# Side-chain chemistry of a minibinder against UPF0225 protein ACH61_02400

The site on UPF0225 protein ACH61_02400 posed a mixed chemical problem: a helical minibinder had to cover hydrophobic strand residues while accommodating an acidic loop and a turn with exposed backbone. All structures and binding outcomes here were predictions from modeling, not measurements.

Target sequence: MHTRAPPRSAGRSRSACHTERMHPADSCPCGSRRHYADCCRPAHLGEEPSPTAERLMRSRFSANVLGSAPYLLASWHPSTRPSRIDLDDDVRWRRLQIVDTVGGGEGDEEGLVEFRASYHSPAGAGLVHERSRFVRETGRWLYLDGEMLGDGS

Starting binder: QRVFSEKQKEQILDLYRQLMALGPNGFMMMVFFHFVERLANAKDDKEFDEIHEQMREYVERKKAKQ

Co-folded model of the target and the binder:
């Protein structure tokens, strides 16, 4: 479904394509300090698979910031993938911090990424601290599932 | 953190059931449990009631989007 040439904001029927409005020279939403064009954009456009679990995690965070439900579904392992993602318009992600990784490198088939992600919501300013599992199948890293962690690790 | 009265426990459980009936995604559960944390840290019953109303409004909005 084509969605737009939006005049100002993406408030049409369903704004899944916010990535088209991100300027290439903007800092990547994932917090890597790289330009979006050189960080998460190639993955979002389907031009390059993420080379590591951490890079996939960053690209999924950026997709949450940018409202790309199609990318979140496409990067989700089929065995755990929901039938749809209704991005919560009330949740606005702010910052990602990668805390640790176990495996998940270019030569690995599995990886764990521990992260903290801050957000704003109707419940207030919040923080997710999660350890997410990733697997690589047919040359692509995919998100499998995650475990919420207590603060203080 | 405060100990919830039996009435307060039922209020939380009622909203939990309503949310679960929607088939919530992980984001909705995250926000819901953040509300529960705020309720547990409420300084008194008045603040509890204020937070509970915000929580109820959140759940109602999700019901309307389904």
């Amino acid at each position: 479904m084509h969605t737009r040439a939006p005049p100002r904001s993406a408030g049409r029927s369903r704004s899944a394509c916010h990535t088209e409005r991100m300027h290439p020279a903007d800092s990547c939403p994932c917090g890597s300090r790289r330009h979006y064009a050189d960080c998460c954009r190639p993955a979002h456009l389907g031009e390059e698979p993420s080379p590591t679990a951490e890079r996939l995690m960053r690209s999924r965070f950026s997709a949450n910031v940018l409202g790309s439900a199609p990318y979140l579904l496409a990067s989700w392992h089929p065995s755990t993938r929901p039938s749809r993602i209704d991005l919560d318009d009330d949740v606005r992600w702010r910052r990602l911090q990668i805390v640790d990784t176990v495996g998940g490198g270019e030569g690995d088939e599995e990886g764990l990424v521990e992260f903290r992600a801050s957000y704003h919501s109707p419940a207030g300013a919040g923080l997710v601290h999660e350890r997410s599992r990733f697997v690589r199948e047919t040359g692509r890293w995919l998100y499998l599932d995650g475990e919420m962690l207590g603060d203080g690790s | 953190q405060r100990v919830f009265s039996e009435k307060q426990k039922e209020q939380i459980l009622d909203l939990y059931r309503q949310l679960m009936a929607l088939g919530p995604n992980g984001f909705m559960m995250m926000v819901f449990f953040h509300f529960v944390e705020r309720l547990a840290n409420a300084k008194d019953d008045k603040e509890f009631d204020e937070i509970h109303e915000q929580m109820r409004e959140y759940v109602e909005r999700k019901k309307a989007k389904q």

The binder's second helix lay across target W93 and Y119 and the S121–G124 turn, while its third helix faced the acidic loop around target D88 and D90. Each mutant was made from the working design, the best one found up to that point.

## Helix 2 across the loop and strands

The paired swaps F27->E and R38->Q probably left the binder holding the target less tightly. In the starting binder, F27 rested against target W93, and R38 hydrogen-bonded to the target's A123 backbone. The mutant could not be placed reliably, and neither swap could be blamed alone.

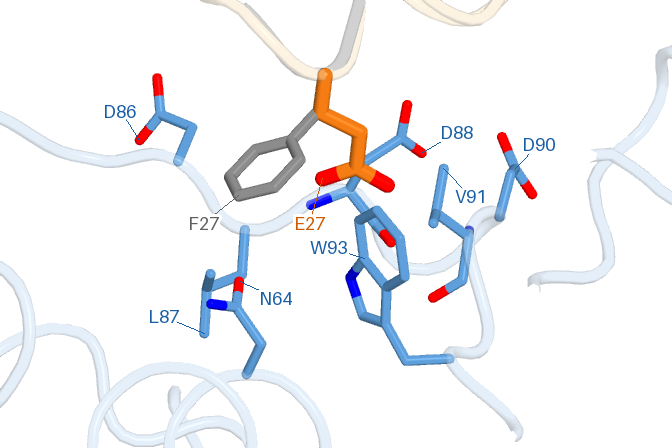
F27->E, overlaid on the earlier pose near target D88, V91 and W93, with the old side chain gray, the new one orange and target residues blue. The close-ups each come from a single predicted structure, whose polar contacts are dashed; the discussion ignores those that don't recur across predictions.

The binder with F27->Y was expected to bind more avidly than the working design, and replaced it. Tyrosine kept the contact with target W93, added L87, D88 and V91, and hydrogen-bonded to target N64. Binder H34 also reached target A125. The hydroxyl plausibly suited the ring to this partly polar edge.

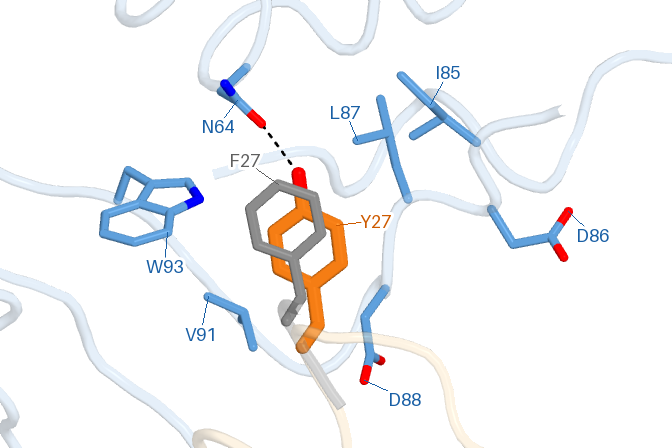
F27->Y beside target N64, L87, D88, V91 and W93.

M30->F on the binder sent predicted binding down. Methionine had touched target V91, W93 and Y119, whereas phenylalanine kept only Y119 and added V128. Neighboring binder V31 shifted from target S121 to P122, suggesting that the rigid ring fitted this hydrophobic patch awkwardly.

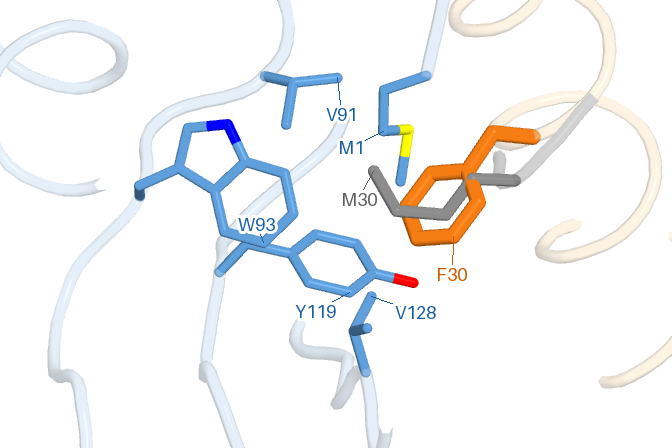
M30->F among target V91, W93, Y119 and V128.

## The turn and the interface edges

For V31->E, modeled binding worsened. Valine had sat against target S121; glutamate hydrogen-bonded to that serine and to the target's A123 backbone. The new bonds may not have repaid the cost of stripping water from a carboxylate.

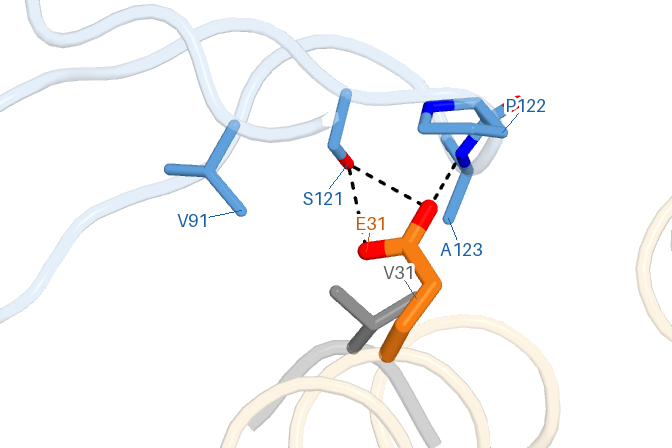
V31->E near target S121, P122 and A123.

The R38->F mutant was predicted to be far less able to bind. In the working design, binder R38 only grazed target P122 and A123, yet with phenylalanine no dependable binding arrangement emerged. Such light contacts did not explain so large a loss.

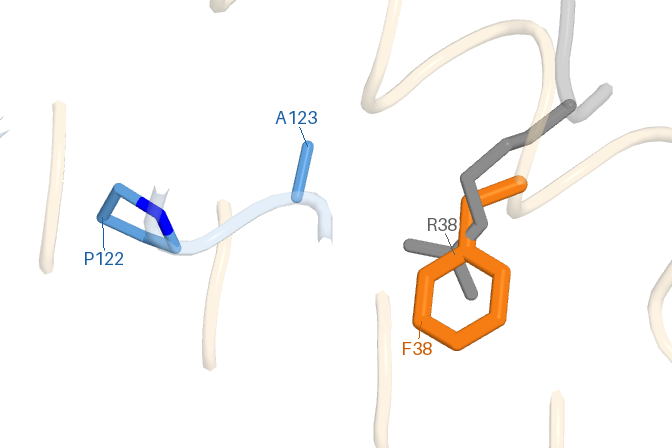
R38->F beside target P122 and A123.

F35->L likely left the binder attached far less tightly, according to the prediction. Binder F35 had lain against target P122 and A123, and the mutant's position on the target was uncertain. Aromatic faces pair well with proline rings, an interaction that leucine may have been unable to replace.

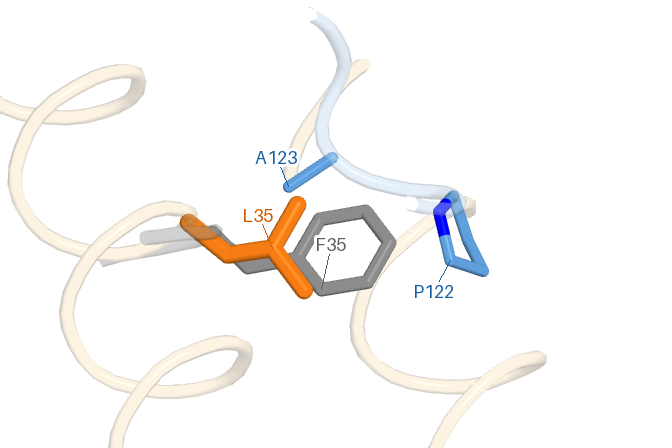
F35->L beside target P122 and A123.

With N25->D, the binder was expected to bind less avidly than the working design. This binder loop residue lost its hydrogen bond to the target's D86 backbone, leaving only a glancing contact, and binder Y27 lost target V91. Repulsion between the two aspartates was a plausible cause.

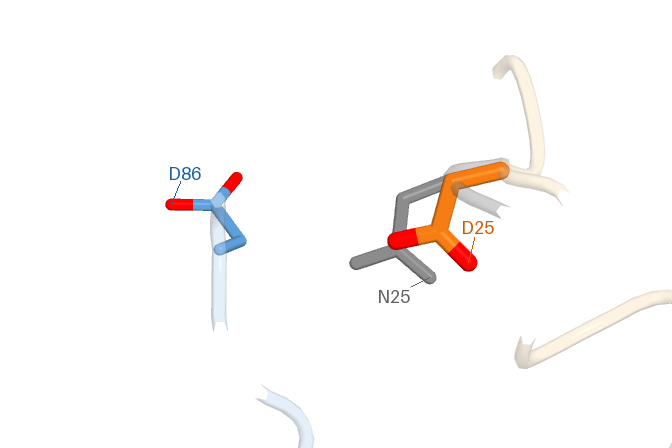
N25->D next to target D86.

## The middle of helix 2 and its flanks

L22->I with M30->L brought predicted binding up, and both swaps entered the working design. Binder position 22, in helix 1, made no lasting target contact in either form. At binder position 30, leucine retained target W93 and Y119 and exchanged V91 for V128. A compact, branched side chain may have fitted the strands better, although this pair alone could not assign the credit.

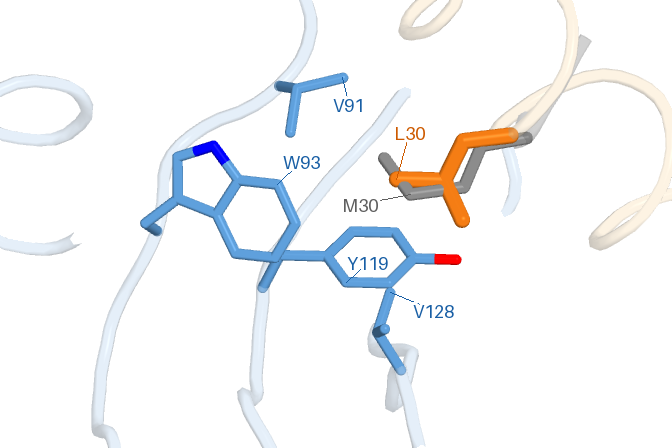
M30->L among target V91, W93, Y119 and V128.

The computed consequence of R38->Y was poorer binding. In this working design, binder R38 hydrogen-bonded to the target's A123 backbone, whereas tyrosine merely leaned on that residue. Binder H34 gained a hydrogen bond to target S121, evidently without making up the difference. Together with the phenylalanine result, this suggested that the position preferred a flexible hydrogen-bond donor to a ring.

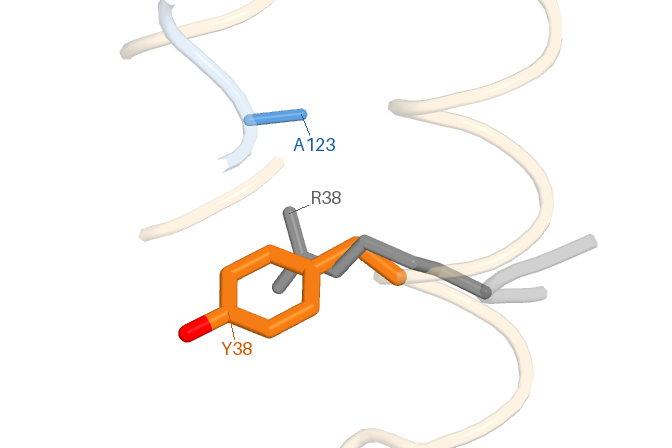
R38->Y next to target A123.

The F35->I mutant was predicted to be much less capable of binding. Where phenylalanine had covered target P122 and A123, isoleucine yielded no trustworthy placement of the binder. As with leucine, hydrophobicity without a flat ring appeared insufficient.

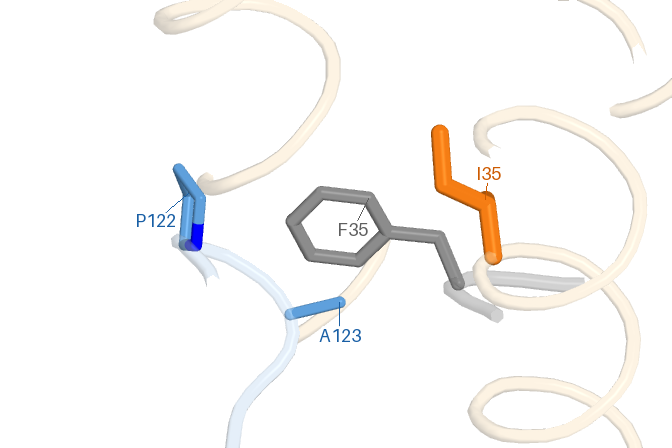
F35->I, overlaid on the earlier pose beside target P122 and A123.

Together, V31->L and H34->Q left the modeled binder holding the target far less tightly. Binder L31 kept target S121 and added V91. Binder Q34 preserved histidine's hydrogen bonds to target Y119 and the A125 backbone, but lost its packing against Y119, G124 and A125. Binder L30 also lost target W93 and V128, and binder R38 lost its backbone bond. The helix may have seated poorly, through either swap or both.

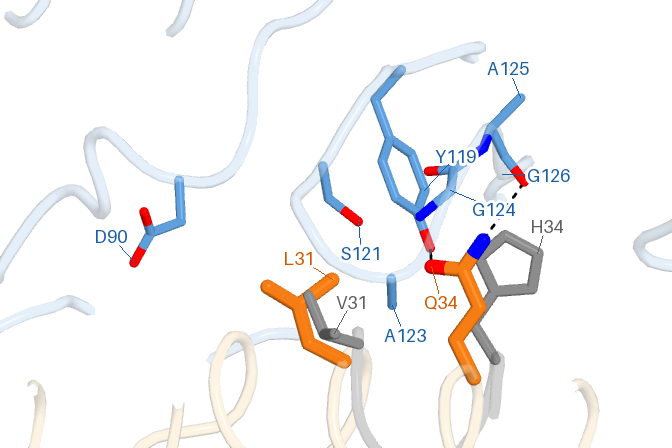
V31->L and H34->Q near target Y119, S121, A123, G124 and A125.

## The strand patch and its polar rim

The binder carrying Y27->A was expected to bind about as avidly as the working design, which kept tyrosine. Alanine gave up the hydrogen bond to target N64 and the contacts with L87, D88 and V91, touching D89 instead. Binder V31 gained target P122, while binder R61 lost its salt bridge to target D90. These contacts did not readily explain the even outcome, but the ring appeared dispensable.

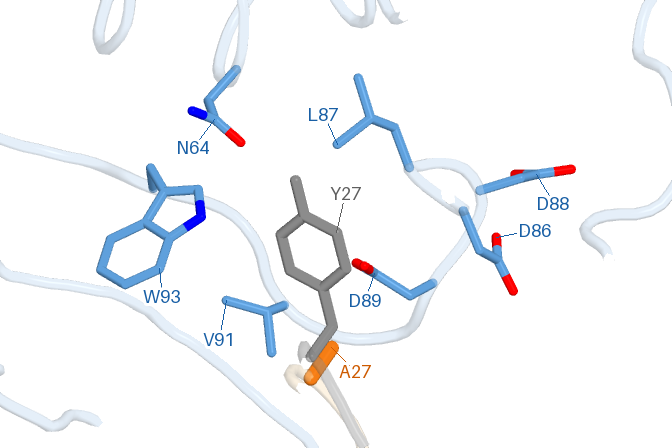
Y27->A near target N64, L87, D88, D89 and V91.

L30->I on the binder left predicted binding essentially flat, and leucine was retained. Both isomers touched target W93, Y119 and V128, so the patch seemed indifferent to where the side chain branched.

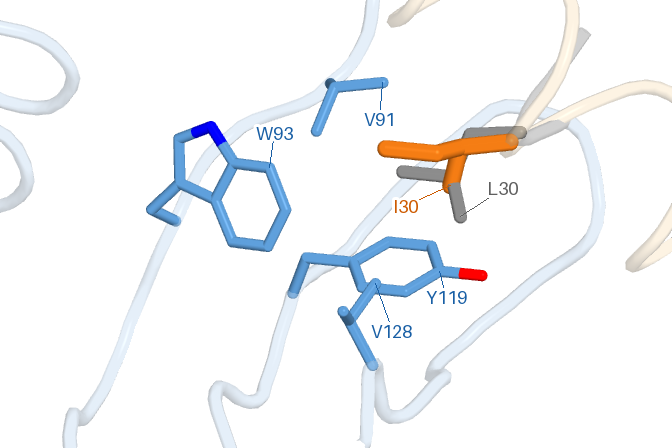
L30->I among target V91, W93, Y119 and V128.

With L30->M, computed binding worsened. Methionine regained target V91 but lost V128. Because binder I22 stayed in place, this reversal isolated a benefit from leucine. Reaching target V128 while keeping W93 may have mattered, since leucine and isoleucine did both, whereas methionine and phenylalanine each managed only one.

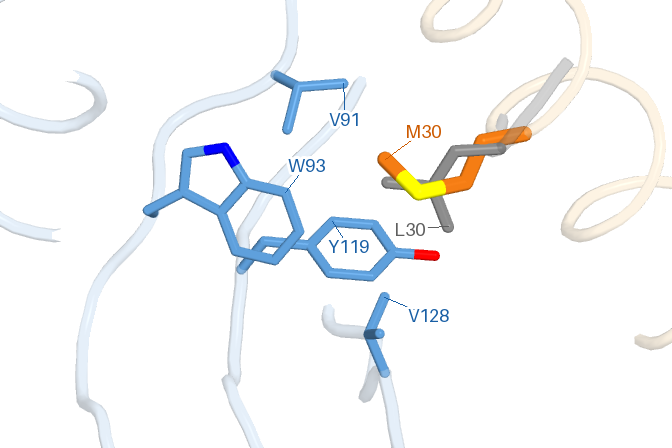
L30->M among target V91, W93, Y119 and V128.

The Y27->F mutant was predicted to be less able to bind. Phenylalanine touched target D88, V91 and W93, but lost L87 and the hydrogen bond to target N64. Since alanine had been tolerated, that bond was apparently not essential in itself. A large ring here may have needed a hydroxyl to satisfy the polar groups it covered.

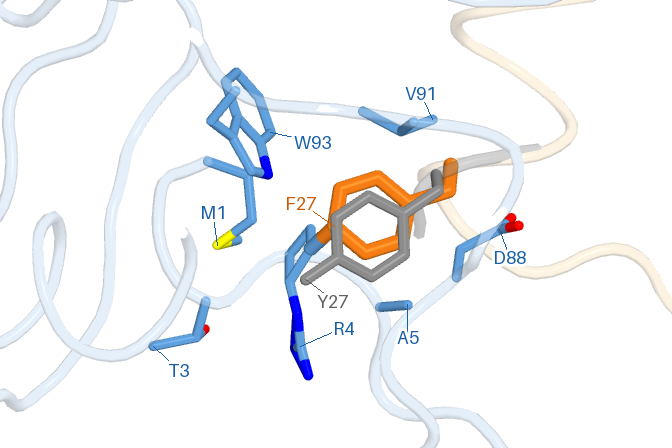
Y27->F near target D88, V91 and W93.

## Helix 3, the turn and the acidic loop

F35->M combined with R61->E was predicted to loosen binding greatly. Binder F35 had covered target P122 and A123, and binder R61 had formed a salt bridge with target D90; the mutant had no reliable placement. Removing the ring and setting an acid opposite an acid were both plausible penalties, but their shares could not be separated.

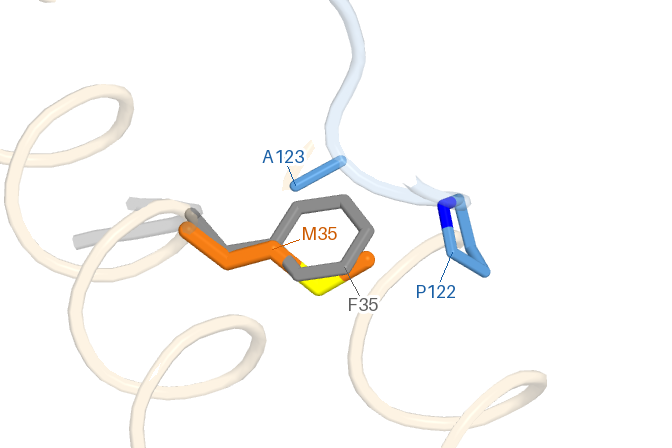
F35->M beside target P122 and A123.

The binder with Q54->K was expected to bind more avidly, and became the working design. Neither residue at this helix 3 position touched the target consistently, although binder H34 gained a hydrogen bond to target S121. Longer-range attraction to the acidic loop was possible, but no direct contact of the lysine explained the gain.

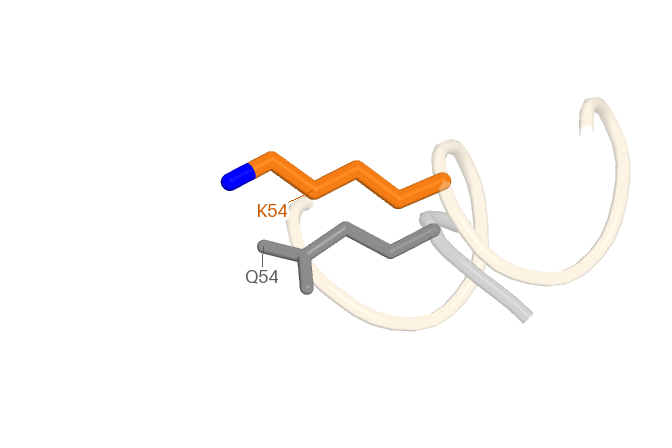
Q54->K, with no target residue close enough to be drawn.

Y58->W on the binder kept predicted binding about level and was not carried forward. Tyrosine had rested against target D90 and P122; tryptophan kept P122 and hydrogen-bonded to D90. That bond may have been offset by losses elsewhere, as binder R61 gave up its salt bridge to target D90 and binder V31 its contact with target S121.

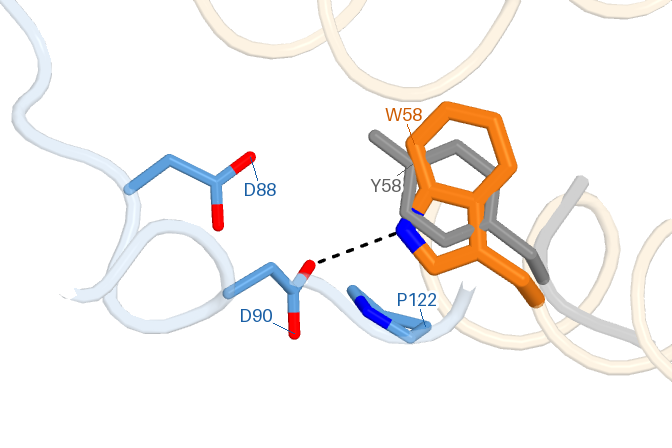
Y58->W near target D88, D90 and P122.

## The whole interface

The best design overall carried L22->I, F27->Y, M30->L and Q54->K. It was predicted to bind far better than the starting binder, through a confidently modeled interface.

Final binder: QRVFSEKQKEQILDLYRQLMAIGPNGYMMLVFFHFVERLANAKDDKEFDEIHEKMREYVERKKAKQ

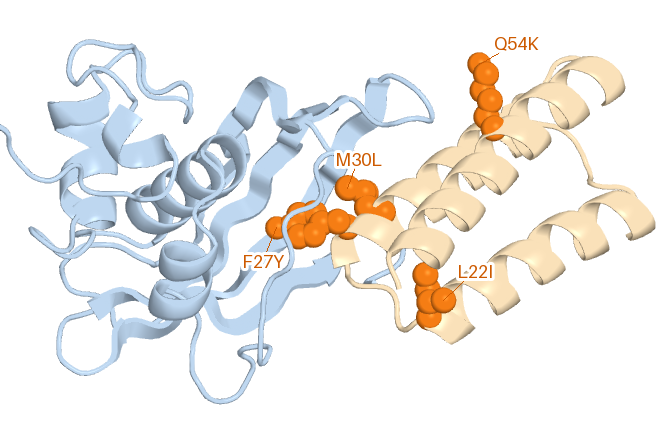
The final complex, with the target pale blue, the binder pale orange and side chains that differ from the start shown as orange spheres.

The predictions favored a binder whose second helix carried the interface, with leucine or isoleucine at position 30 against target W93, Y119 and V128, phenylalanine at 35 over target P122, and arginine at 38 by the target's A123 backbone. They also favored retaining a small hydrophobic V31 and H34 on the binder, although histidine was changed only within a pair. Binder position 27 accepted tyrosine or alanine, and 58 tyrosine or tryptophan. Toward the acidic loop, the favored binder offered neutral N25 and a basic third helix bearing K54, R61 and K62, of which only K54 was tested alone.

On the binder, the predictions disfavored acids at 25 and 31, phenylalanine at 27, methionine or phenylalanine at 30, aromatic rings at 38 and, especially, aliphatic replacements for F35.